The target was a cupin type-2 domain-containing protein from Pseudomonadota, or possibly one domain of it. Its site was a patch of beta strands and adjoining loops, offering an antibody Fv both hydrophobic side chains and polar groups.

Target: MALPHAQSGEVASVRPLGAQLAGATTSAILKAGQLEVMRVVLPAGKAMREHQTQGEATVQCLEGAVEFHAGESVQLMQPGDFVHLAPRSPHALKAVKDSSVLLTICLVPG

Starting Fv: VH: QVQLVQSGAEVKKPGASVKVSCKAFGYTFTDYDIHWVRQAPGQGLEWVGWINLKKGETNYAQKFQGRVTMTRDTSISTAYMELSRLRSDDTAVYYCARDRKGPPALLIWGQGTMVTVSS VL: DIQMTQSPSSVSASVGDRVTIACRASESISNALNWYQQRPGKAPQLLIYAADTLQSGVPSRFSGSGSGTDFTLTINSLQPEDFATYYCQQSMFDTSTFGGGTKLEIK

In silico complex, binder last:
């Protein structure tokens, strides 16, 4: 099921999907001129391979538990944990259990 | 000089298996993942899977689960792809390709190995 | 597996033209999209990775844009050597997928 993007001023929920997590796929919550926000869904044992973005980004664990990988560093993120990424900072995620995370990306004008 | 050199062309009958090799030169073999990509005559590229060369961990496209096995021999810097229960639509050029460091992309490609499956 | 849809499947253009090729992912893949060029009889070559980053040695007339599900490869001022087939590829998760390809014919 495709979710509609949130419009300016529209309230959107990023609450844990709970029981619905098992059937969910990664989706955009919004993509605007300067920001993209997406819920990344990772079943246990699955990974988001290394990424980097031209602009800054944040990662917030919404449910489950994920390893945040940056270079040789590995840090466990639990629900509510949050990390900021400077521009062009390589990072990857690996789910310890069924998880979703909120990824917010600053879109640098080209 | 970084390169990947693949084994020669193979002709197989339906039901057989094929094992294609990919030997790496000019870099530390286990520092990068190896991917396998095939291309049927006149068709597009199709990703088959990849192998982590340090741990031997593999991930395969759903279409190939149960028919493909990717292995490596780190002592000779060689990766392998074995495809079993061959059928005529497995006729393709099979490429190995090395990932890049950082965001994944297939930077170094082998020359390709033609596998022909015919009765 | 994430499906990748390229359009158009083929395009004819003249030397000097600007050409745009589109690629759509079946789910959001952030910027985890790569572009490849394949000349007839040759292995593919990486052009662009991370949606918009030009691989070393690739001419600046190539550019990539997009994030999420919709991506574009642009060739400014088409040259005769750009006659080839172009593929997008997603590399977001544990598995990868190529688009169906776009054949660029010069004429």
């Amino acid at each position: 099921m495709a979710l509609p993007h949130a419009q300016s001023g529209e309230v959107a929920s990023v609450r844990p999907l709970g029981a619905q997590l098992a059937g969910a796929t990664t989706s955009a919550i919004l993509k605007a001129g300067q920001l993209e926000v997406m819920r990344v869904v990772l079943p246990a044992g699955k990974a988001m391979r290394e990424h980097q973005t031209q602009g800054e980004a944040t990662v917030q664990c919404l449910e489950g538990a994920v390893e945040f990988h940056a270079g040789e560093s590995v840090q466990l993120m639990q629900p509510g944990d949050f990390v900021h990424l400077a521009p062009r900072s390589p990072h990857a995620l690996k789910a310890v259990k069924d998880s979703s995370v909120l990824l917010t990306i600053c879109l640098v004008p080209g | 000089q970084v390169q990947l050199v693949q084994s020669g062309a193979e002709v197989k009958k339906p039901g057989a298996s094929v094992k294609v090799s990919c030997k790496a030169f000019g870099y530390t073999f286990t520092d990068y993942d190896i991917h396998w990509v095939r291309q049927a005559p006149g068709q597009g590229l199709e990703w088959v899977g990849w192998i982590n060369l340090k741990k031997g961990e593999t991930n395969y496209a759903q279409k190939f689960q149960g028919r493909v096995t990717m292995t490596r021999d780190t002592s000779i810097s060689t990766a392998y792809m074995e495809l079993s229960r061959l059928r005529s639509d497995d006729t393709a050029v099979y490429y190995c390709a090395r990932d890049r460091k950082g965001p994944p992309a297939l930077l170094i490609w082998g020359q390709g190995t033609m596998v022909t499956v015919s009765s | 597996d994430i499906q990748m849809t390229q359009s158009p499947s083929s395009v004819s253009a003249s030397v000097g033209d600007r050409v745009t090729i589109a690629c759509r992912a079946s789910e959001s893949i952030s910027n985890a999209l790569n572009w490849y060029q394949q000349r007839p009889g040759k292995a593919p070559q990486l052009l662009i990775y991370a949606a918009d980053t030009l691989q070393s040695g690739v001419p600046s007339r190539f550019s990539g844009s997009g994030s999420g599900t919709d991506f574009t490869l642009t060739i400014n001022s088409l040259q005769p050597e750009d006659f080839a087939t172009y593929y997008c590829q997603q590399s977001m998760f544990d598995t990868s997928t190529f688009g169906g390809g776009t054949k660029l014919e010069i004429k």

All structures and outcomes here are predictions from modelling, with no experiment behind them. Binder residues carry a VH or VL prefix, and unprefixed residues belong to the target. Numbering runs sequentially along each chain instead of following an antibody scheme.

At the start, VH D33 and VH D99 formed salt bridges with R49. CDR-L1 lay against T25, T26, S27 and M38, while CDR-L3 covered V40, L42 and M48. Each mutant was built on and compared with the working design, meaning the best one so far.

The first mutant combined VH D33Y in CDR-H1 with VL F93Y in CDR-L3 and was computed to be unfavorable. VH Y33 only grazed R49, giving up the salt bridge. VL Y93 hydrogen-bonded to T26 and still touched L42, but exchanged V40 and M48 for K46. This pair alone could not show which edit was responsible, and neither was kept.

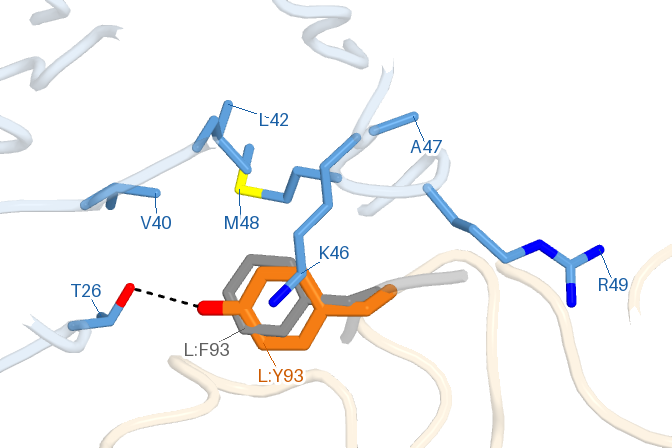
VL F93Y near T26, V40, L42 and M48, with the old side chain gray, the new one orange and target residues blue. Throughout, dashed lines are the polar contacts of just the one model drawn; the text goes by what most predictions agree on, which may be fewer bonds.

VL M92F, in CDR-L3, was predicted to stabilize the complex. Methionine had rested on M48 and H51; phenylalanine rested on V40 and M48 and preserved the backbone hydrogen bond with R49. A rigid ring probably suited this hydrophobic strand surface better, even though some neighboring contacts lapsed. This became the working design.

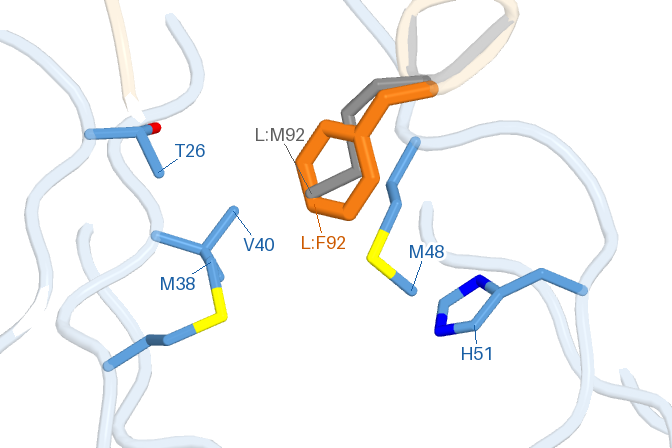
VL M92F among M38, V40, M48 and H51.

With VH D33Y alone, the next mutant was expected to be a stronger binder. The salt bridge to R49 disappeared and the tyrosine found no lasting partner, while VL E27 gained packing and a hydrogen bond with T26. The local contacts do not explain the gain, but the result cast suspicion on VL F93Y in the earlier pair. VH Y33 was carried forward.

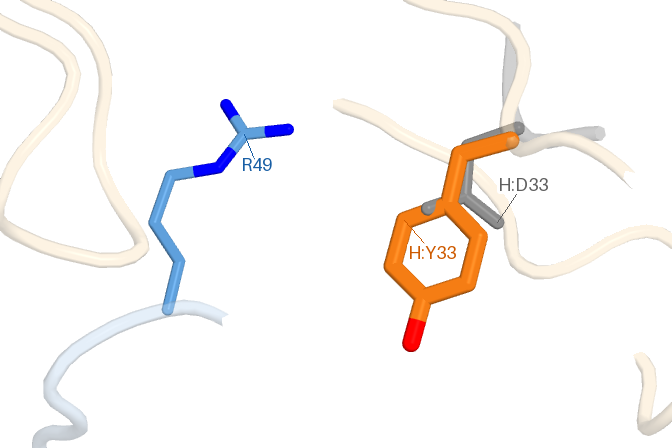
VH D33Y beside R49.

Together, VL E27Q and VL S28T in CDR-L1 were computed to be strongly unfavorable. Glutamine touched T25 but lost glutamate's hydrogen bonds to T26. Threonine stayed against T26 and S27 without serine's backbone hydrogen bond to T26. These conservative edits apparently loosened the loop's polar attachment, though their shares could not be separated. Both were dropped.

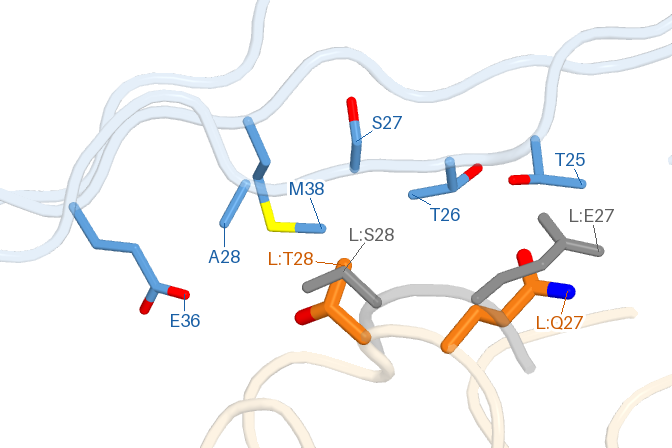
VL E27Q and VL S28T alongside T25, T26 and S27.

Pairing VH D99E in CDR-H3 with VL F93Y was predicted to destabilize the complex. The longer acid retained the salt bridge to R49, and the tyrosine added a hydrogen bond to T26 while staying on L42. However, VL E27 lost part of its hold on T26, and VL S30 lost its hydrogen bond to E36. Either edit could have contributed, and the working design stood.

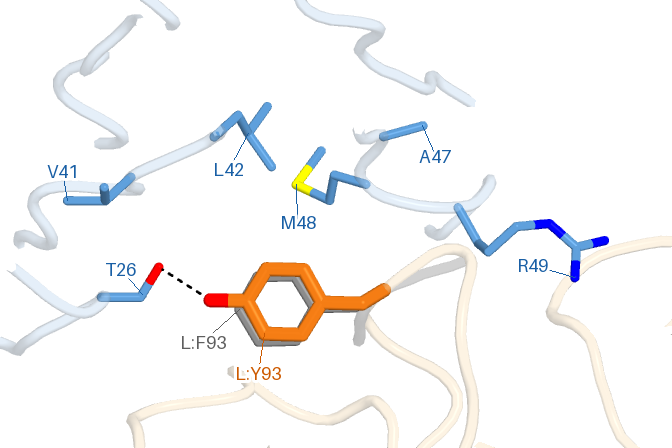
VL F93Y with T26, L42, A47 and M48.

VH G102V, in CDR-H3, was computed to be about neutral. Glycine had only brushed Q52, whereas valine lay against E50, H51 and Q52. There was evidently room for a side chain, but the added contact brought no clear benefit, so glycine stayed.

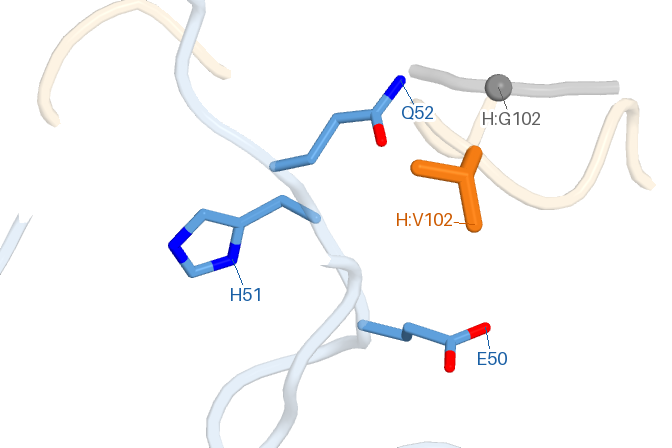
VH G102V next to E50, H51 and Q52.

The VL F93M mutant was expected to be a much weaker binder. Methionine maintained the contact with L42 and added A47, so the contacts alone do not account for the drop. Perhaps a flexible chain could not support the loop as a flat ring did. Phenylalanine was retained.

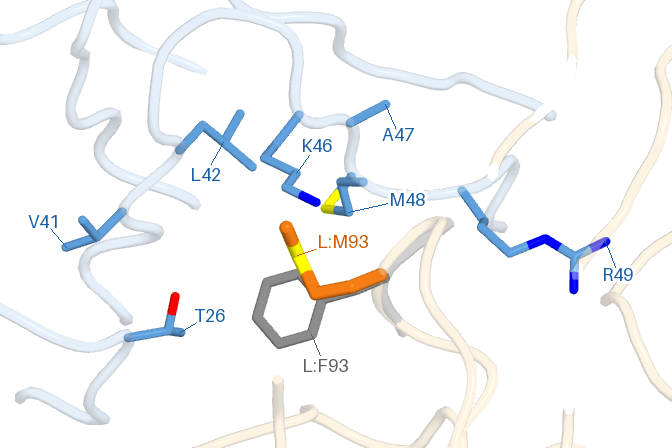
VL F93M near L42, K46 and A47.

Introducing VH G102Y and VH P104W into CDR-H3 was computed to be favorable. Where glycine had hardly reached Q52, VH Y102 lay against H51 and Q52 and hydrogen-bonded to the Q52 backbone. VH W104 kept proline's contact with R49 and added a hydrogen bond to the E50 backbone. Aromatics with polar groups plausibly suited this loop by covering it while bonding to its main chain. Both entered the working design, with their separate contributions unresolved.

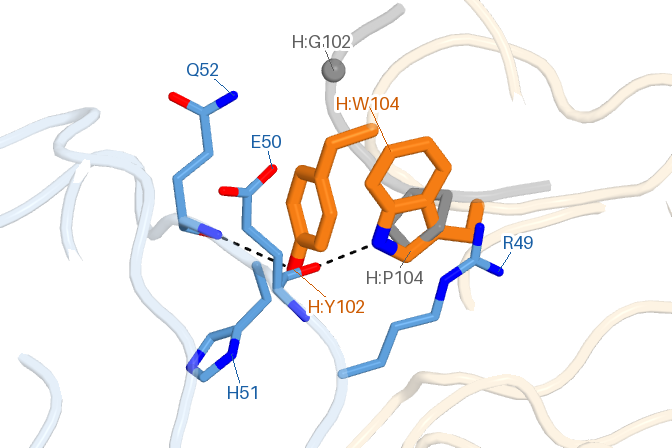
VH G102Y and VH P104W along R49, E50, H51 and Q52.

On its own, VL F93Y was predicted to destabilize the complex. The ring still met L42 and K46, and its hydroxyl bonded to T26. Elsewhere, VH Y102 traded its Q52 backbone bond for contacts with E50 and P90. The new bond to T26 may not have repaid the cost of stripping water from the hydroxyl, which would fit both earlier mutants carrying this edit. It was not kept.

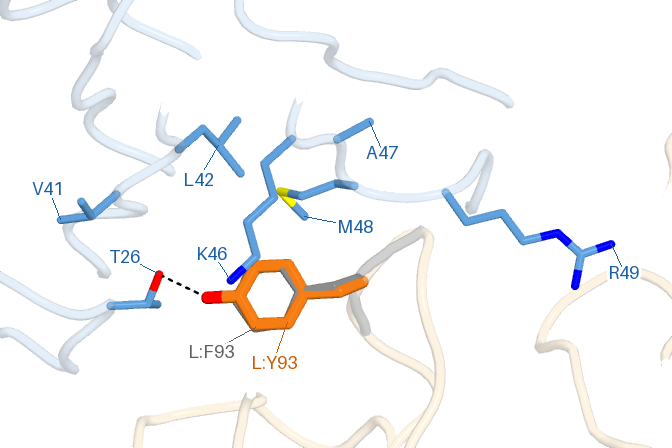
VL F93Y beside T26, L42 and K46.

VL F92Y gave a mutant expected to be a weaker binder. Tyrosine held on to M48 and the R49 backbone but lost M38 and V40, both of which phenylalanine touched in the working design. A hydroxyl was probably a poor match for that nonpolar patch, and VL F92 remained.

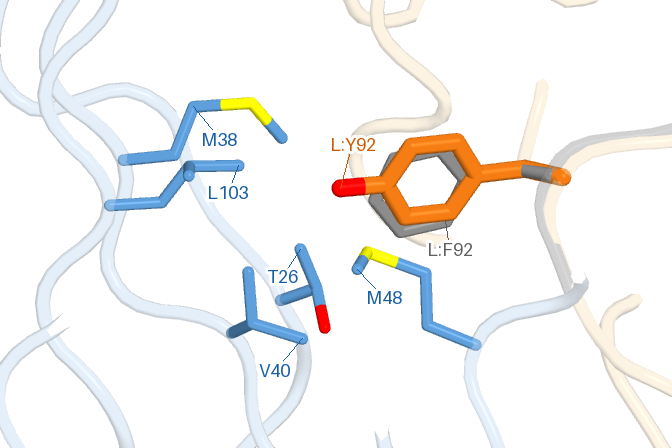
VL F92Y with M38, V40 and M48.

A large destabilization was predicted for VL E27L. Glutamate had touched T25, hydrogen-bonded to the side chain and backbone of T26, and formed a salt bridge with K46. Leucine merely leaned on T26, and the hydrogen bonds from VL S28 to T26 and VL S30 to E36 also went. The carboxylate seemed to help position the surrounding loop, and the edit was discarded.

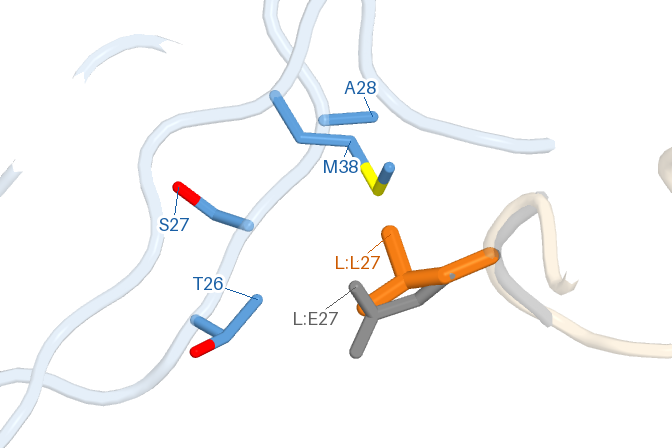
VL E27L near T26, S27 and A28, with the old binder overlaid on the new pose.

VL E27I was computed to be highly unfavorable. Isoleucine scarcely reached T26 and replaced none of glutamate's polar bonds. The binder shifted on the target, and the same neighboring hydrogen bonds were lost. This again suggested that hydrophobic bulk could not stand in for the acid, which stayed.

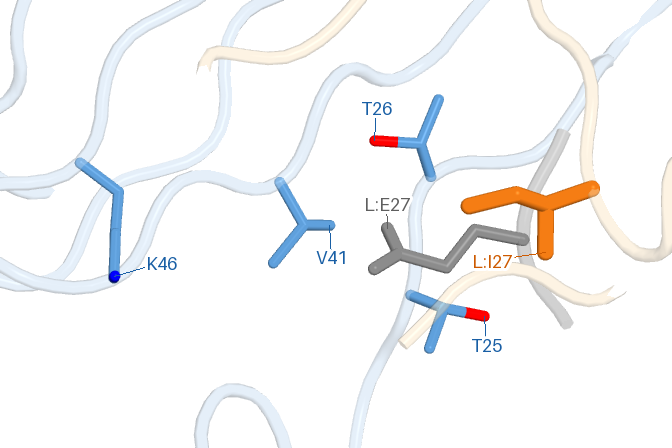
VL E27I beside T25, T26 and K46.

With VH W104Y, the Fv was expected to be a weaker binder. Tyrosine lay against R49 and E50, but bonded to the side chain of E50 where tryptophan had bonded to its backbone. That exchange may have been a poor one, since a charged partner is costly to desolvate. The working design kept tryptophan.

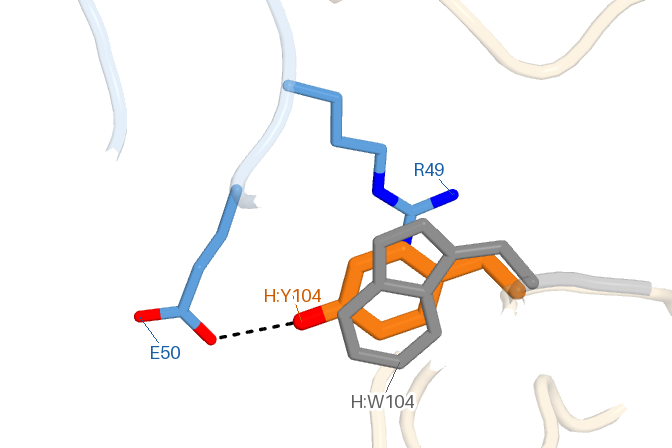
VH W104Y next to R49 and E50.

The combination of VH Y102G and VL S30H was predicted to destabilize the complex. In CDR-L1, histidine preserved serine's contacts with E36 and M38 and also reached I105. Glycine made a backbone hydrogen bond to R49 but surrendered H51 and Q52, while the VH D99 salt bridge and the VH W104 hydrogen bond vanished. The CDR-H3 losses were a plausible cause, although neither edit was isolated. Both were left out.

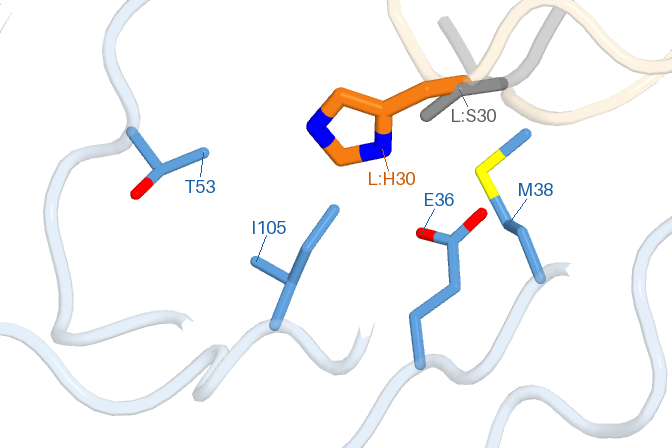
VL S30H among E36, M38, T53 and I105.

For VH W104F, predicted stability was essentially unchanged. Phenylalanine stayed against R49 without bonding to the E50 backbone. VH Y102 swapped its Q52 hydrogen bond for one to E50, and the VH D99 salt bridge was lost. Tryptophan's hydrogen bond thus looked dispensable, suggesting that tyrosine's trouble at this position lay in its hydroxyl. The working design did not change.

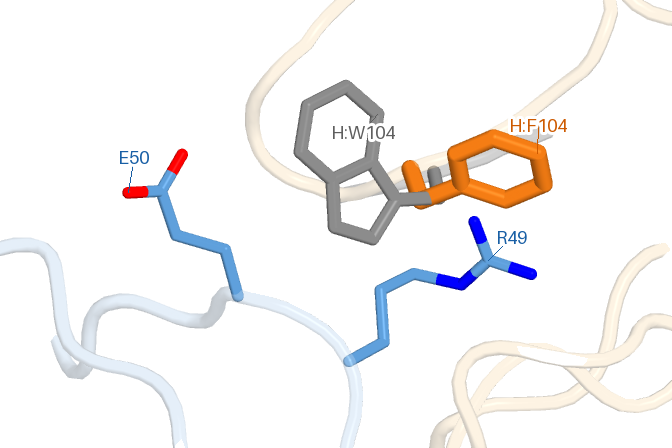
VH W104F beside R49 and E50.

VL E27T was expected to make a far weaker binder. Threonine kept the T25 contact and the bond to the T26 backbone, but lost the T26 side-chain bond and the K46 salt bridge. VL S30 also let go of E36. A short, neutral polar group apparently lacked the necessary reach or charge, so glutamate was retained.

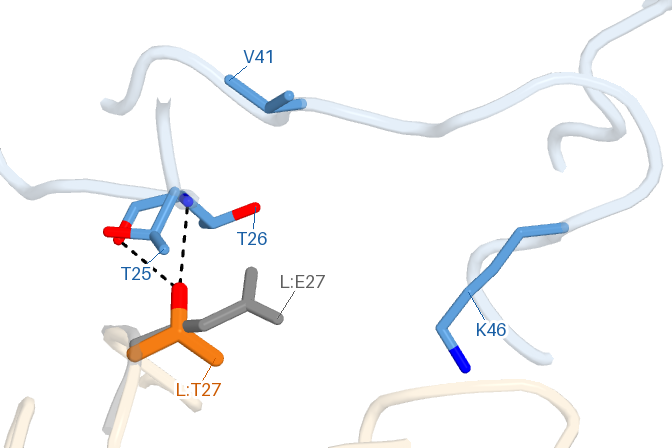
VL E27T with T25, T26 and K46.

The best design overall carried VH D33Y, VH G102Y, VH P104W and VL M92F. It was expected to be a much stronger binder than the starting Fv, and its interface was modelled with confidence.

Final Fv: VH: QVQLVQSGAEVKKPGASVKVSCKAFGYTFTDYYIHWVRQAPGQGLEWVGWINLKKGETNYAQKFQGRVTMTRDTSISTAYMELSRLRSDDTAVYYCARDRKYPWALLIWGQGTMVTVSS VL: DIQMTQSPSSVSASVGDRVTIACRASESISNALNWYQQRPGKAPQLLIYAADTLQSGVPSRFSGSGSGTDFTLTINSLQPEDFATYYCQQSFFDTSTFGGGTKLEIK

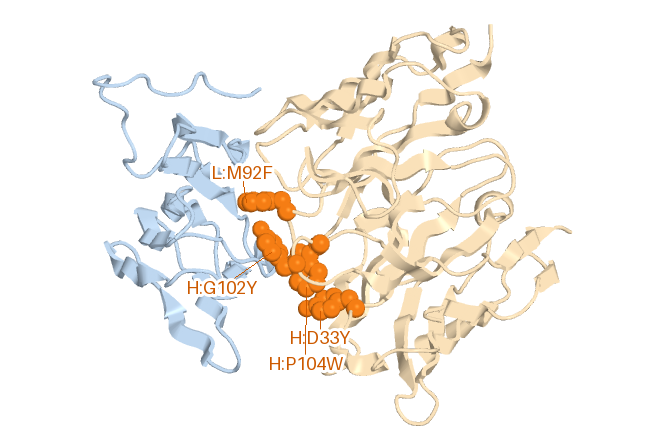
The whole final complex, with the target pale blue, the binder pale orange and side chains that differ from the start as orange spheres.

For this target, the predictions favored glutamate at VL 27, facing T25, T26 and K46, supported by hydrogen bonds from VL S28 to T26, VL S30 to E36 and framework VL S67 to K31. They favored phenylalanine at both VL 92 and VL 93, covering M38, V40, L42 and M48, with CDR-L3 also bonding to the backbone of A47 and R49. Along the target loop from R49 to Q52, the preferred arrangement was tyrosine at VH 102 together with tryptophan or phenylalanine at VH 104. VH D99 paired with R49 in the best design, while VH 33 did better as tyrosine than as another acid.

The changes to avoid, by these predictions, were replacing VL E27 with a neutral residue, exchanging the VL F93 ring for methionine, and placing tyrosine at VL 92, VL 93 or VH 104, even where its hydroxyl found a hydrogen-bond partner.